# An antibody Fv against the KH domain of polyribonucleotide nucleotidyltransferase

The starting design is an antibody Fv that sits across a short loop and its flanking helices in the KH domain of *Acholeplasma laidlawii* polyribonucleotide nucleotidyltransferase. Binding was never measured; all structures and effects described here are computed predictions.

Target: PKVKMIRINPDKIRDVIGAGGKIITQIIEDHNNVKIDIEQDGRVFIMHTDSAWLNKTAAYIESLVREA

Starting design: VH: QVQLVQSGAEVKKPGSSVKVSCKASGYNINDYAISWVRQAPGQGLEWIGGILAMYNYVNYNAKFQGRVTITVDKSTTTAYMELSSLRSEDTAVYFCARNNPRGDEDGMDVWGQGTTVTVSS VL: DIQMTQSPSSLSASVGDRVTITCKASQSINNDLAWYQQKPGKAPKFLIYAASNLASGVPDRFSGSGSGTDFTLTISSLQPEDFATYFCQQYYSEPFTFGQGTKLEIK

Backbone model:
Amino acid sequence: PKVKMIRINPDKIRDVIGAGGKIITQIIEDHNNVKIDIEQDGRVFIMHTDSAWLNKTAAYIESLVREA
Amino acid sequence: QVQLVQSGAEVKKPGSSVKVSCKASGYNINDYAISWVRQAPGQGLEWIGGILAMYNYVNYNAKFQGRVTITVDKSTTTAYMELSSLRSEDTAVYFCARNNPRGDEDGMDVWGQGTTVTVSS
Amino acid sequence: DIQMTQSPSSLSASVGDRVTITCKASQSINNDLAWYQQKPGKAPKFLIYAASNLASGVPDRFSGSGSGTDFTLTISSLQPEDFATYFCQQYYSEPFTFGQGTKLEIK
């Protein structure tokens, strides 16, 4: 698998996770079952065998936290 | 069978801490959140916080922020809730419960048996 | 925080009665509402999710309705095992919050 790391504002982690994890679960389903790990310092690690899905996921998360 | 088994009852003095364990079995702990909920005698239910083991993410009710720590040990499939600076109003039964983050059957579908914590001088 | 207000706080009813318990949210929670049943000394039991869907194994005499801010739990014909305390809970946003409970007692 390939790995991409992005950094988001830690205060925006809740916008990516969602209540009870419902937003991040939907993100994974919509992005070909990418794997996502989020550290409390705002580092987000995205894993998938296809780099196109990594890039789509990263762009989506960045847009989600930018517009919040 | 899906099961959450909690540690036994505790009697504590004001100002001390308590750490309650919640052993999960029968399912993959990375697929669900674990919430902690308490109930004071004769009272309703109060959400303390929750942890998503898959994402290493914890969120707390602001009322408990600074006094509570929720963790999970994936190797033992055990969640922990530690509440510090105890006072008499913290006397309650403390439950862990599993949440489904997928929306099909959302809610706290499996609960631990509860752990009674009594804070008295 | 979203406040959940149940009414009534308690009620007395007989086996066979139809009872209705209401739950009001301080803001719209769409249909992100669960109902739980709790008997003394026991953990809550999951009854209803998404305001109206029965959890697995729950008898169909239980039903839920509502969306937005106003929600209702109905038991169509009370059985002896239904005397308990009932809680609503919103899961629209954290912190998750519960109604104060409705105690259903034997008349």
């Amino acid at each position: 698998p390939k790995v991409k790391m992005i950094r988001i504002n830690p205060d925006k982690i809740r916008d990516v996770i969602g209540a009870g994890g419902k937003i991040i679960t939907q993100i994974i389903e919509d992005h070909n079952n990418v794997k996502i790990d989020i550290e409390q310092d705002g580092r987000v690690f995205i894993m998938h065998t296809d780099s196109a899905w990594l890039n789509k996921t990263a762009a989506y998360i960045e847009s989600l936290v930018r517009e919040a | 069978q899906v099961q959450l088994v909690q540690s036994g009852a505790e009697v504590k003095k004001p100002g001390s801490s308590v750490k309650v364990s919640c052993k999960a079995s029968g399912y993959n702990i990375n697929d669900y959140a674990i919430s902690w909920v308490r109930q004071a005698p004769g009272q309703g239910l109060e959400w303390i916080g929750g942890i998503l083991a898959m994402y290493n993410y914890v969120n707390y009710n602001a009322k408990f922020q600074g006094r509570v720590t929720i963790t999970v040990d994936k190797s033992t499939t055990t969640a922990y809730m530690e509440l510090s600076s105890l006072r008499s109003e913290d006397t309650a039964v403390y439950f862990c419960a599993r949440n489904n983050p997928r929306g099909d059957e959302d809610g706290m579908d499996v609960w631990g048996q509860g752990t009674t914590v009594t804070v008295s001088s | 925080d979203i406040q959940m207000t149940q009414s009534p706080s308690s009620l007395s009813a007989s086996v066979g009665d139809r009872v209705t318990i209401t739950c009001k949210a301080s803001q719209s929670i769409n249909n992100d509402l669960a109902w739980y049943q709790q008997k003394p000394g026991k953990a809550p039991k999951f009854l209803i999710y998404a305001a109206s869907n029965l959890a697995s194994g729950v008898p169909d005499r239980f039903s839920g309705s509502g969306s937005g801010t106003d929600f209702t739990l109905t038991i169509s014909s009370l059985q002896p095992e239904d005397f308990a305390t009932y809680f609503c809970q919103q899961y629209y946003s954290e912190p998750f919050t519960f109604g104060q409970g409705t105690k259903l007692e034997i008349k």

Numbering is sequential along each chain and follows no antibody scheme. The target's A19, G20 and G21 lie at the centre, covered by heavy-chain L52 and P101 and light-chain E94 and F96. On one side, heavy-chain Y55 and Y57 rest on a largely hydrophobic patch of target I13, R14, I17 and I24. Salt bridges join heavy-chain R102 to target E29 and light-chain D32 to target K22.

## Heavy-chain G103R and D106V

Together, heavy-chain G103R and D106V are predicted to improve binding greatly. Neither original CDR-H3 residue holds a steady contact, but the arginine lies along target Q26 and pairs with D30, while the valine stays off the target. Heavy-chain P101 also gains target T25, and light-chain Y92 a backbone hydrogen bond to target K22. The new charge pair probably helps, though this mutant cannot separate the mutations. Both are carried forward in the running best.

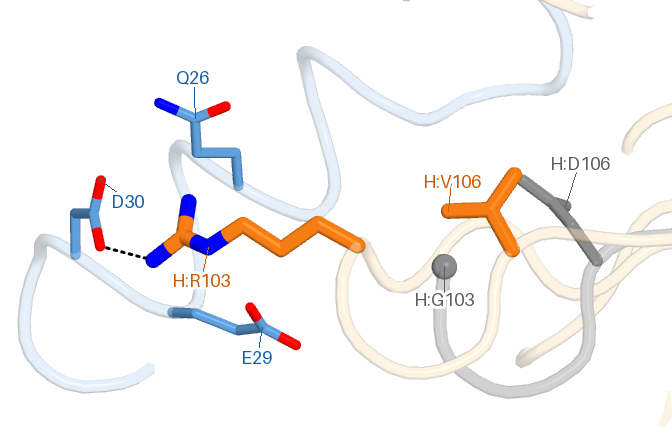
Heavy-chain G103R and D106V with target Q26, E29 and D30, showing old side chains in gray, new ones in orange and target residues in blue. In every panel, a dashed line is a polar contact in that particular model; the text counts only contacts that most of the models share.

## Heavy-chain P101N and R102K

Predicted binding is sharply impaired by heavy-chain P101N with R102K. Proline lies against target G21 and T25; asparagine keeps G21 and hydrogen-bonds to T25 and the G20 backbone. The arginine, which in the running best leans on target T25, gives way to a lysine that only grazes T25 and E29. The new hydrogen bonds apparently cannot make up for lost rigidity or packing, and the pair is dropped.

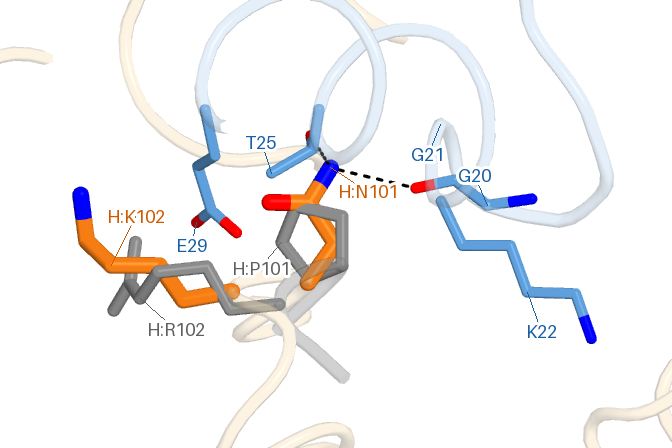
Heavy-chain P101N and R102K with target G20, G21, K22, T25 and E29.

## Light-chain Y92S

Light-chain Y92S leaves predicted binding about the same. This CDR-L3 position loses its backbone hydrogen bond to target K22, and serine merely brushes A19 and K22. Both ring and bond seem dispensable, but the running best keeps the tyrosine.

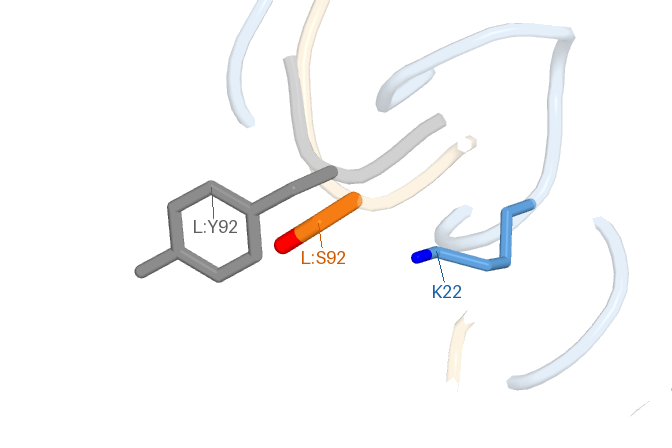
Light-chain Y92S beside target K22.

## Heavy-chain Y57D and P101D

Combining heavy-chain Y57D and P101D is predicted to impair binding severely. The tyrosine covers target I13, R14 and I17, and the proline G21 and T25. The mutant cannot be placed reliably on the target, so its contacts are unknown. Burying carboxylates at these sites is plausibly costly, and neither mutation is kept.

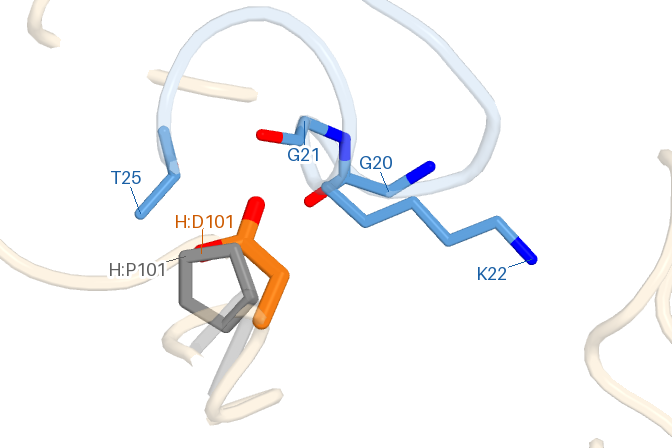
Heavy-chain P101D, laid onto the running best's pose, with target G20, G21, K22 and T25.

## Heavy-chain P101G

On its own, heavy-chain P101G strongly impairs predicted binding. Glycine trades the contacts with target G21 and T25 for a backbone hydrogen bond to Q26. Other hydrogen bonds shift, and heavy-chain L52 leaves target G20 and G21. Proline stays, and likely supplies both a snug surface and a defined loop shape.

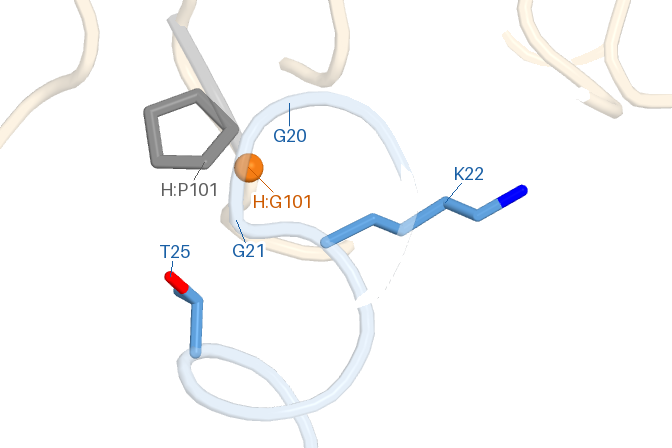
Heavy-chain P101G with target G20, G21, K22 and T25.

## Heavy-chain A53P

Heavy-chain A53P is predicted to improve binding and joins the running best. Neither alanine nor proline steadily touches the target, so direct contacts do not explain the gain. Proline may stiffen CDR-H2 between heavy-chain L52 and Y55.

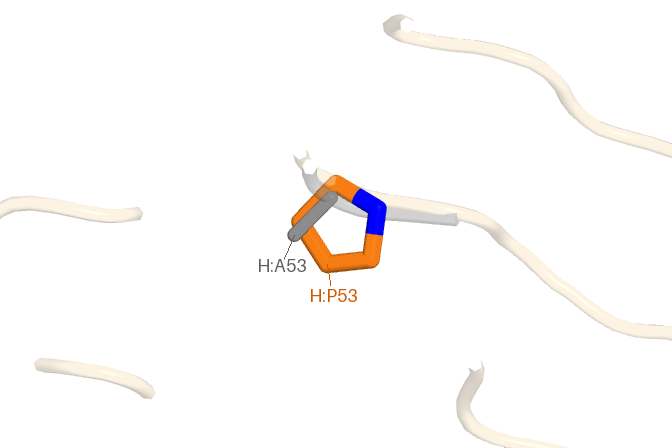
Heavy-chain A53P, with no target residue near enough to draw.

## Light-chain D32K

The charge reversal light-chain D32K is expected to impair binding greatly and is discarded. CDR-L1 loses its salt bridge to target K22, and the new lysine, probably repelled, finds no partner. Losses extend to heavy-chain R102 at target T25 and heavy-chain R103 at target D30.

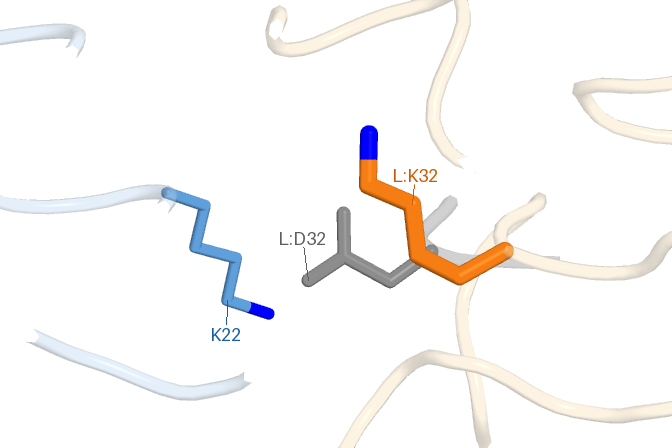
Light-chain D32K beside target K22.

## Heavy-chain R103Y

With heavy-chain R103Y, modelled binding is badly impaired. In the running best, this arginine lies along target Q26 and now bridges to both E29 and D30. Tyrosine preserves only the Q26 contact, suggesting that bulk cannot replace positive charge beside this acidic stretch of helix. Arginine stays.

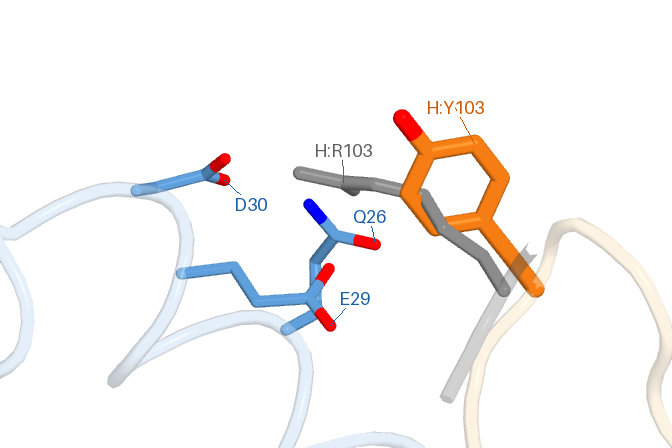
Heavy-chain R103Y with target Q26, E29 and D30.

## Heavy-chain Y55M and R102S

The mutant carrying heavy-chain Y55M and R102S is predicted to impair binding and is set aside. Methionine keeps the tyrosine's contact with target I24 and adds D37 and I38, while serine exchanges T25 packing for a hydrogen bond to E29. However, heavy-chain L52 loses target G20 and G21, and heavy-chain Y57 loses target I13. Gains at the edge may come at the centre's expense.

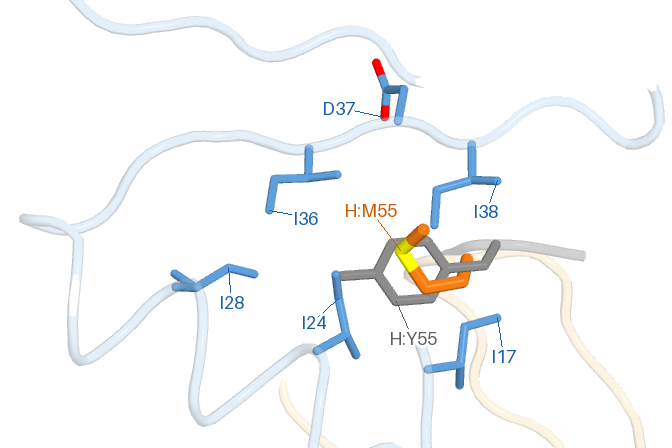
Heavy-chain Y55M with target I17, I24, I28, I36, D37 and I38.

## Heavy-chain M54R and R103Y

Pairing heavy-chain M54R with R103Y greatly impairs computed binding, so neither is retained. Heavy-chain position 54 only skims the target, at I36 and D37 before and at I28 and K35 after. The tyrosine forfeits the bridges to target E29 and D30 and scarcely reaches Q26. Given its effect alone, R103Y could account for the loss.

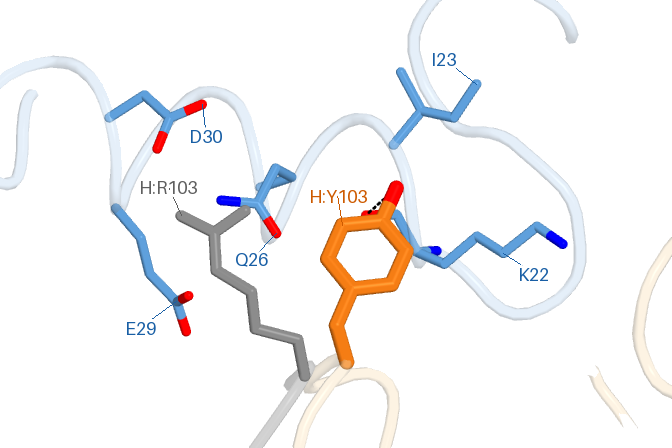
Heavy-chain R103Y with target K22, I23, Q26, E29 and D30.

## Light-chain Y91F

Predicted binding is essentially unchanged by light-chain Y91F, which is not adopted. The backbone hydrogen bond to target K22 survives, as it needs no hydroxyl. Heavy-chain R103 loses its salt bridges and approaches the like-charged target K22, while heavy-chain R102 moves from target T25 to pair with E29. That exchange may compensate, though the contacts do not fully explain the neutral outcome.

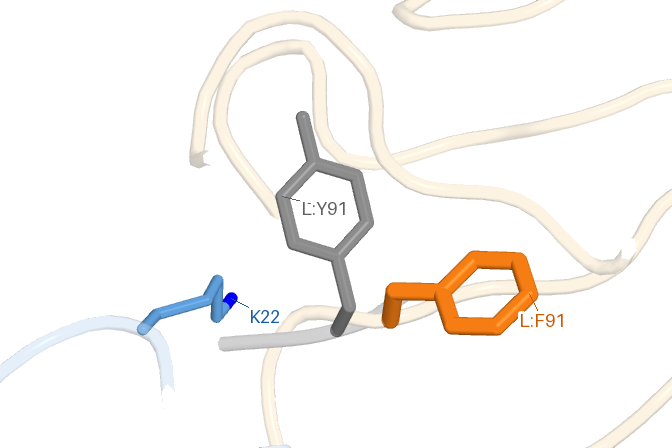
Light-chain Y91F beside target K22.

## Heavy-chain P101F and R103Q

Heavy-chain P101F plus R103Q is predicted to impair binding heavily. Phenylalanine covers target G20 and G21 but misses the proline's T25 contact, and neutral glutamine gives up the salt bridges, only glancing off Q26 and E29. Light-chain Y91 also loses its bond to target K22. Either mutation could be responsible, and the running best stands.

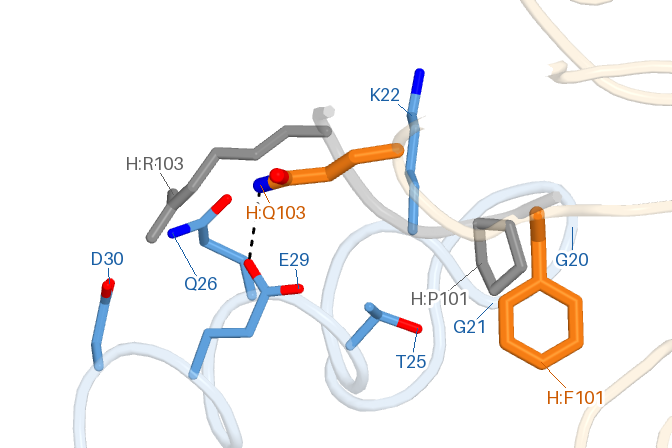
Heavy-chain P101F and R103Q with target G20, G21, K22, T25, Q26, E29 and D30.

## Heavy-chain N99F

Binding is predicted to improve with heavy-chain N99F, which enters the running best. Where asparagine has no lasting contact, phenylalanine meets target G20 and K22. Light-chain Y91 also settles against K22, although light-chain Y92 loses its bond to that lysine and light-chain F96 leaves target G20. The ring probably fills space over the glycine and the lysine's aliphatic stem.

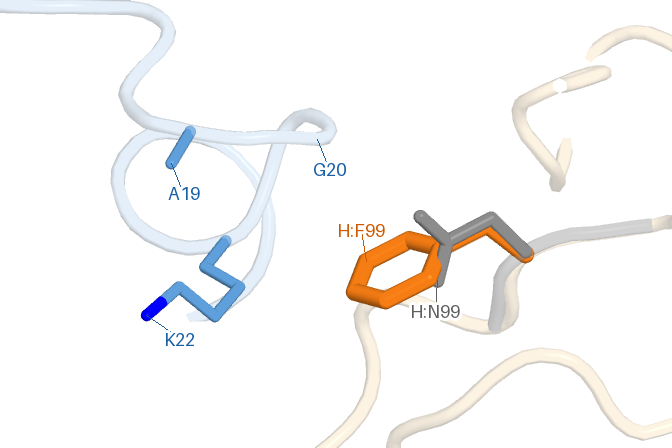
Heavy-chain N99F with target A19, G20 and K22.

## Heavy-chain R103N and light-chain E94F

Heavy-chain R103N with light-chain E94F markedly impairs predicted binding, and both are dropped. The short asparagine loses target Q26 and the salt bridges, hardly reaching E29. Phenylalanine keeps the glutamate's contact with target A19 but lacks its hydrogen bond to the G20 backbone. Both polar losses may contribute to this large effect.

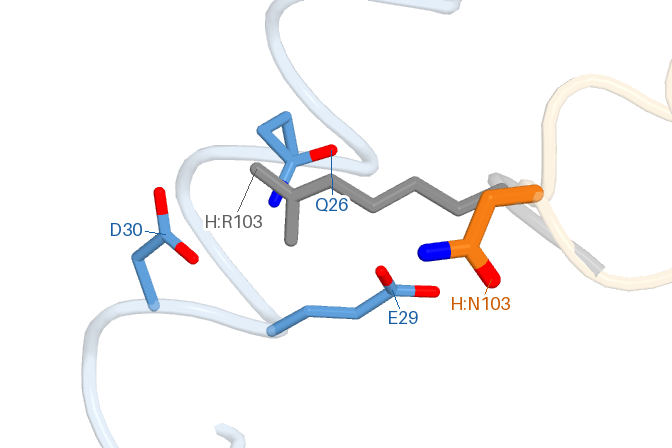
Heavy-chain R103N with target Q26, E29 and D30.

## Heavy-chain M54R and light-chain F96I

Heavy-chain M54R and light-chain F96I together make little difference to predicted binding. Unlike the loosely placed methionine, arginine pairs with target D37 and hydrogen-bonds to the I36 backbone. Isoleucine loses the ring's contact with target A19, and among other shifts heavy-chain F99 leaves target K22. Gains and losses may cancel, and the running best is unchanged.

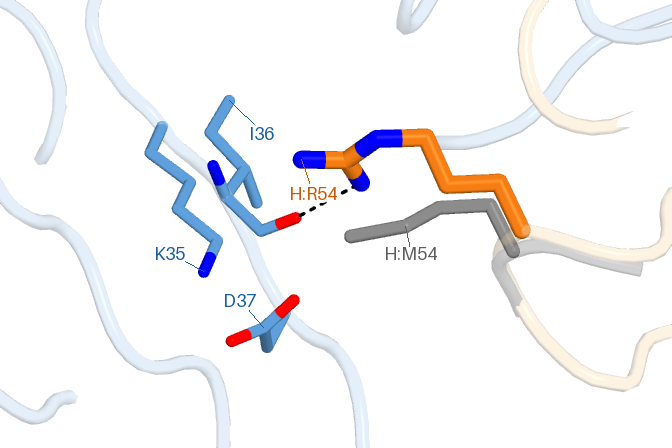
Heavy-chain M54R with target K35, I36 and D37.

## Heavy-chain A53P, N99F, G103R and D106V together

The overall best carries these four heavy-chain mutations. They are predicted to improve binding greatly over the start, and the interface is modelled with confidence.

Final design: VH: QVQLVQSGAEVKKPGSSVKVSCKASGYNINDYAISWVRQAPGQGLEWIGGILPMYNYVNYNAKFQGRVTITVDKSTTTAYMELSSLRSEDTAVYFCARFNPRRDEVGMDVWGQGTTVTVSS VL: DIQMTQSPSSLSASVGDRVTITCKASQSINNDLAWYQQKPGKAPKFLIYAASNLASGVPDRFSGSGSGTDFTLTISSLQPEDFATYFCQQYYSEPFTFGQGTKLEIK

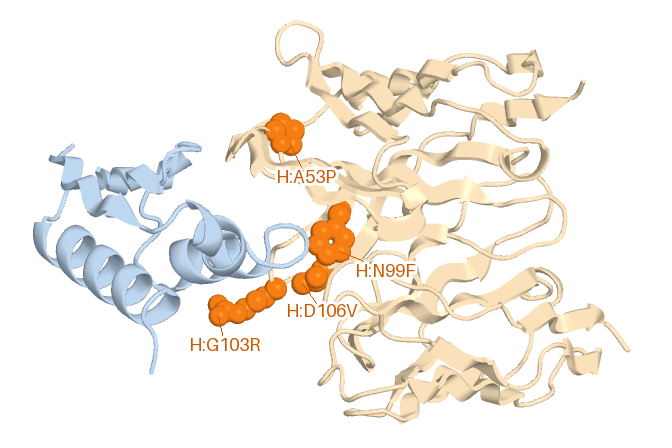
The final complex, with the target pale blue, the binder pale orange and side chains that differ from the start as orange spheres.

## What this target wants from a binder

The predictions favor close, nonpolar cover over target A19 to K22, here from heavy-chain L52, F99 and P101 and light-chain F96. The heavy-chain tyrosines at 55 and 57 cover the neighbouring isoleucines, and proline is favored at heavy-chain 53, perhaps for loop shape.

Around that core they favor complementary charge: an acid at light-chain 32 for target K22, and arginine at heavy-chain 103 for target E29 and D30. Light-chain 91 and 92, whose hydrogen bonds use the backbone, tolerate the substitutions tried.

They argue against replacing heavy-chain P101, putting a neutral residue at heavy-chain 103, making light-chain 32 positive, or gaining peripheral contacts while uncovering the target's G20 and G21.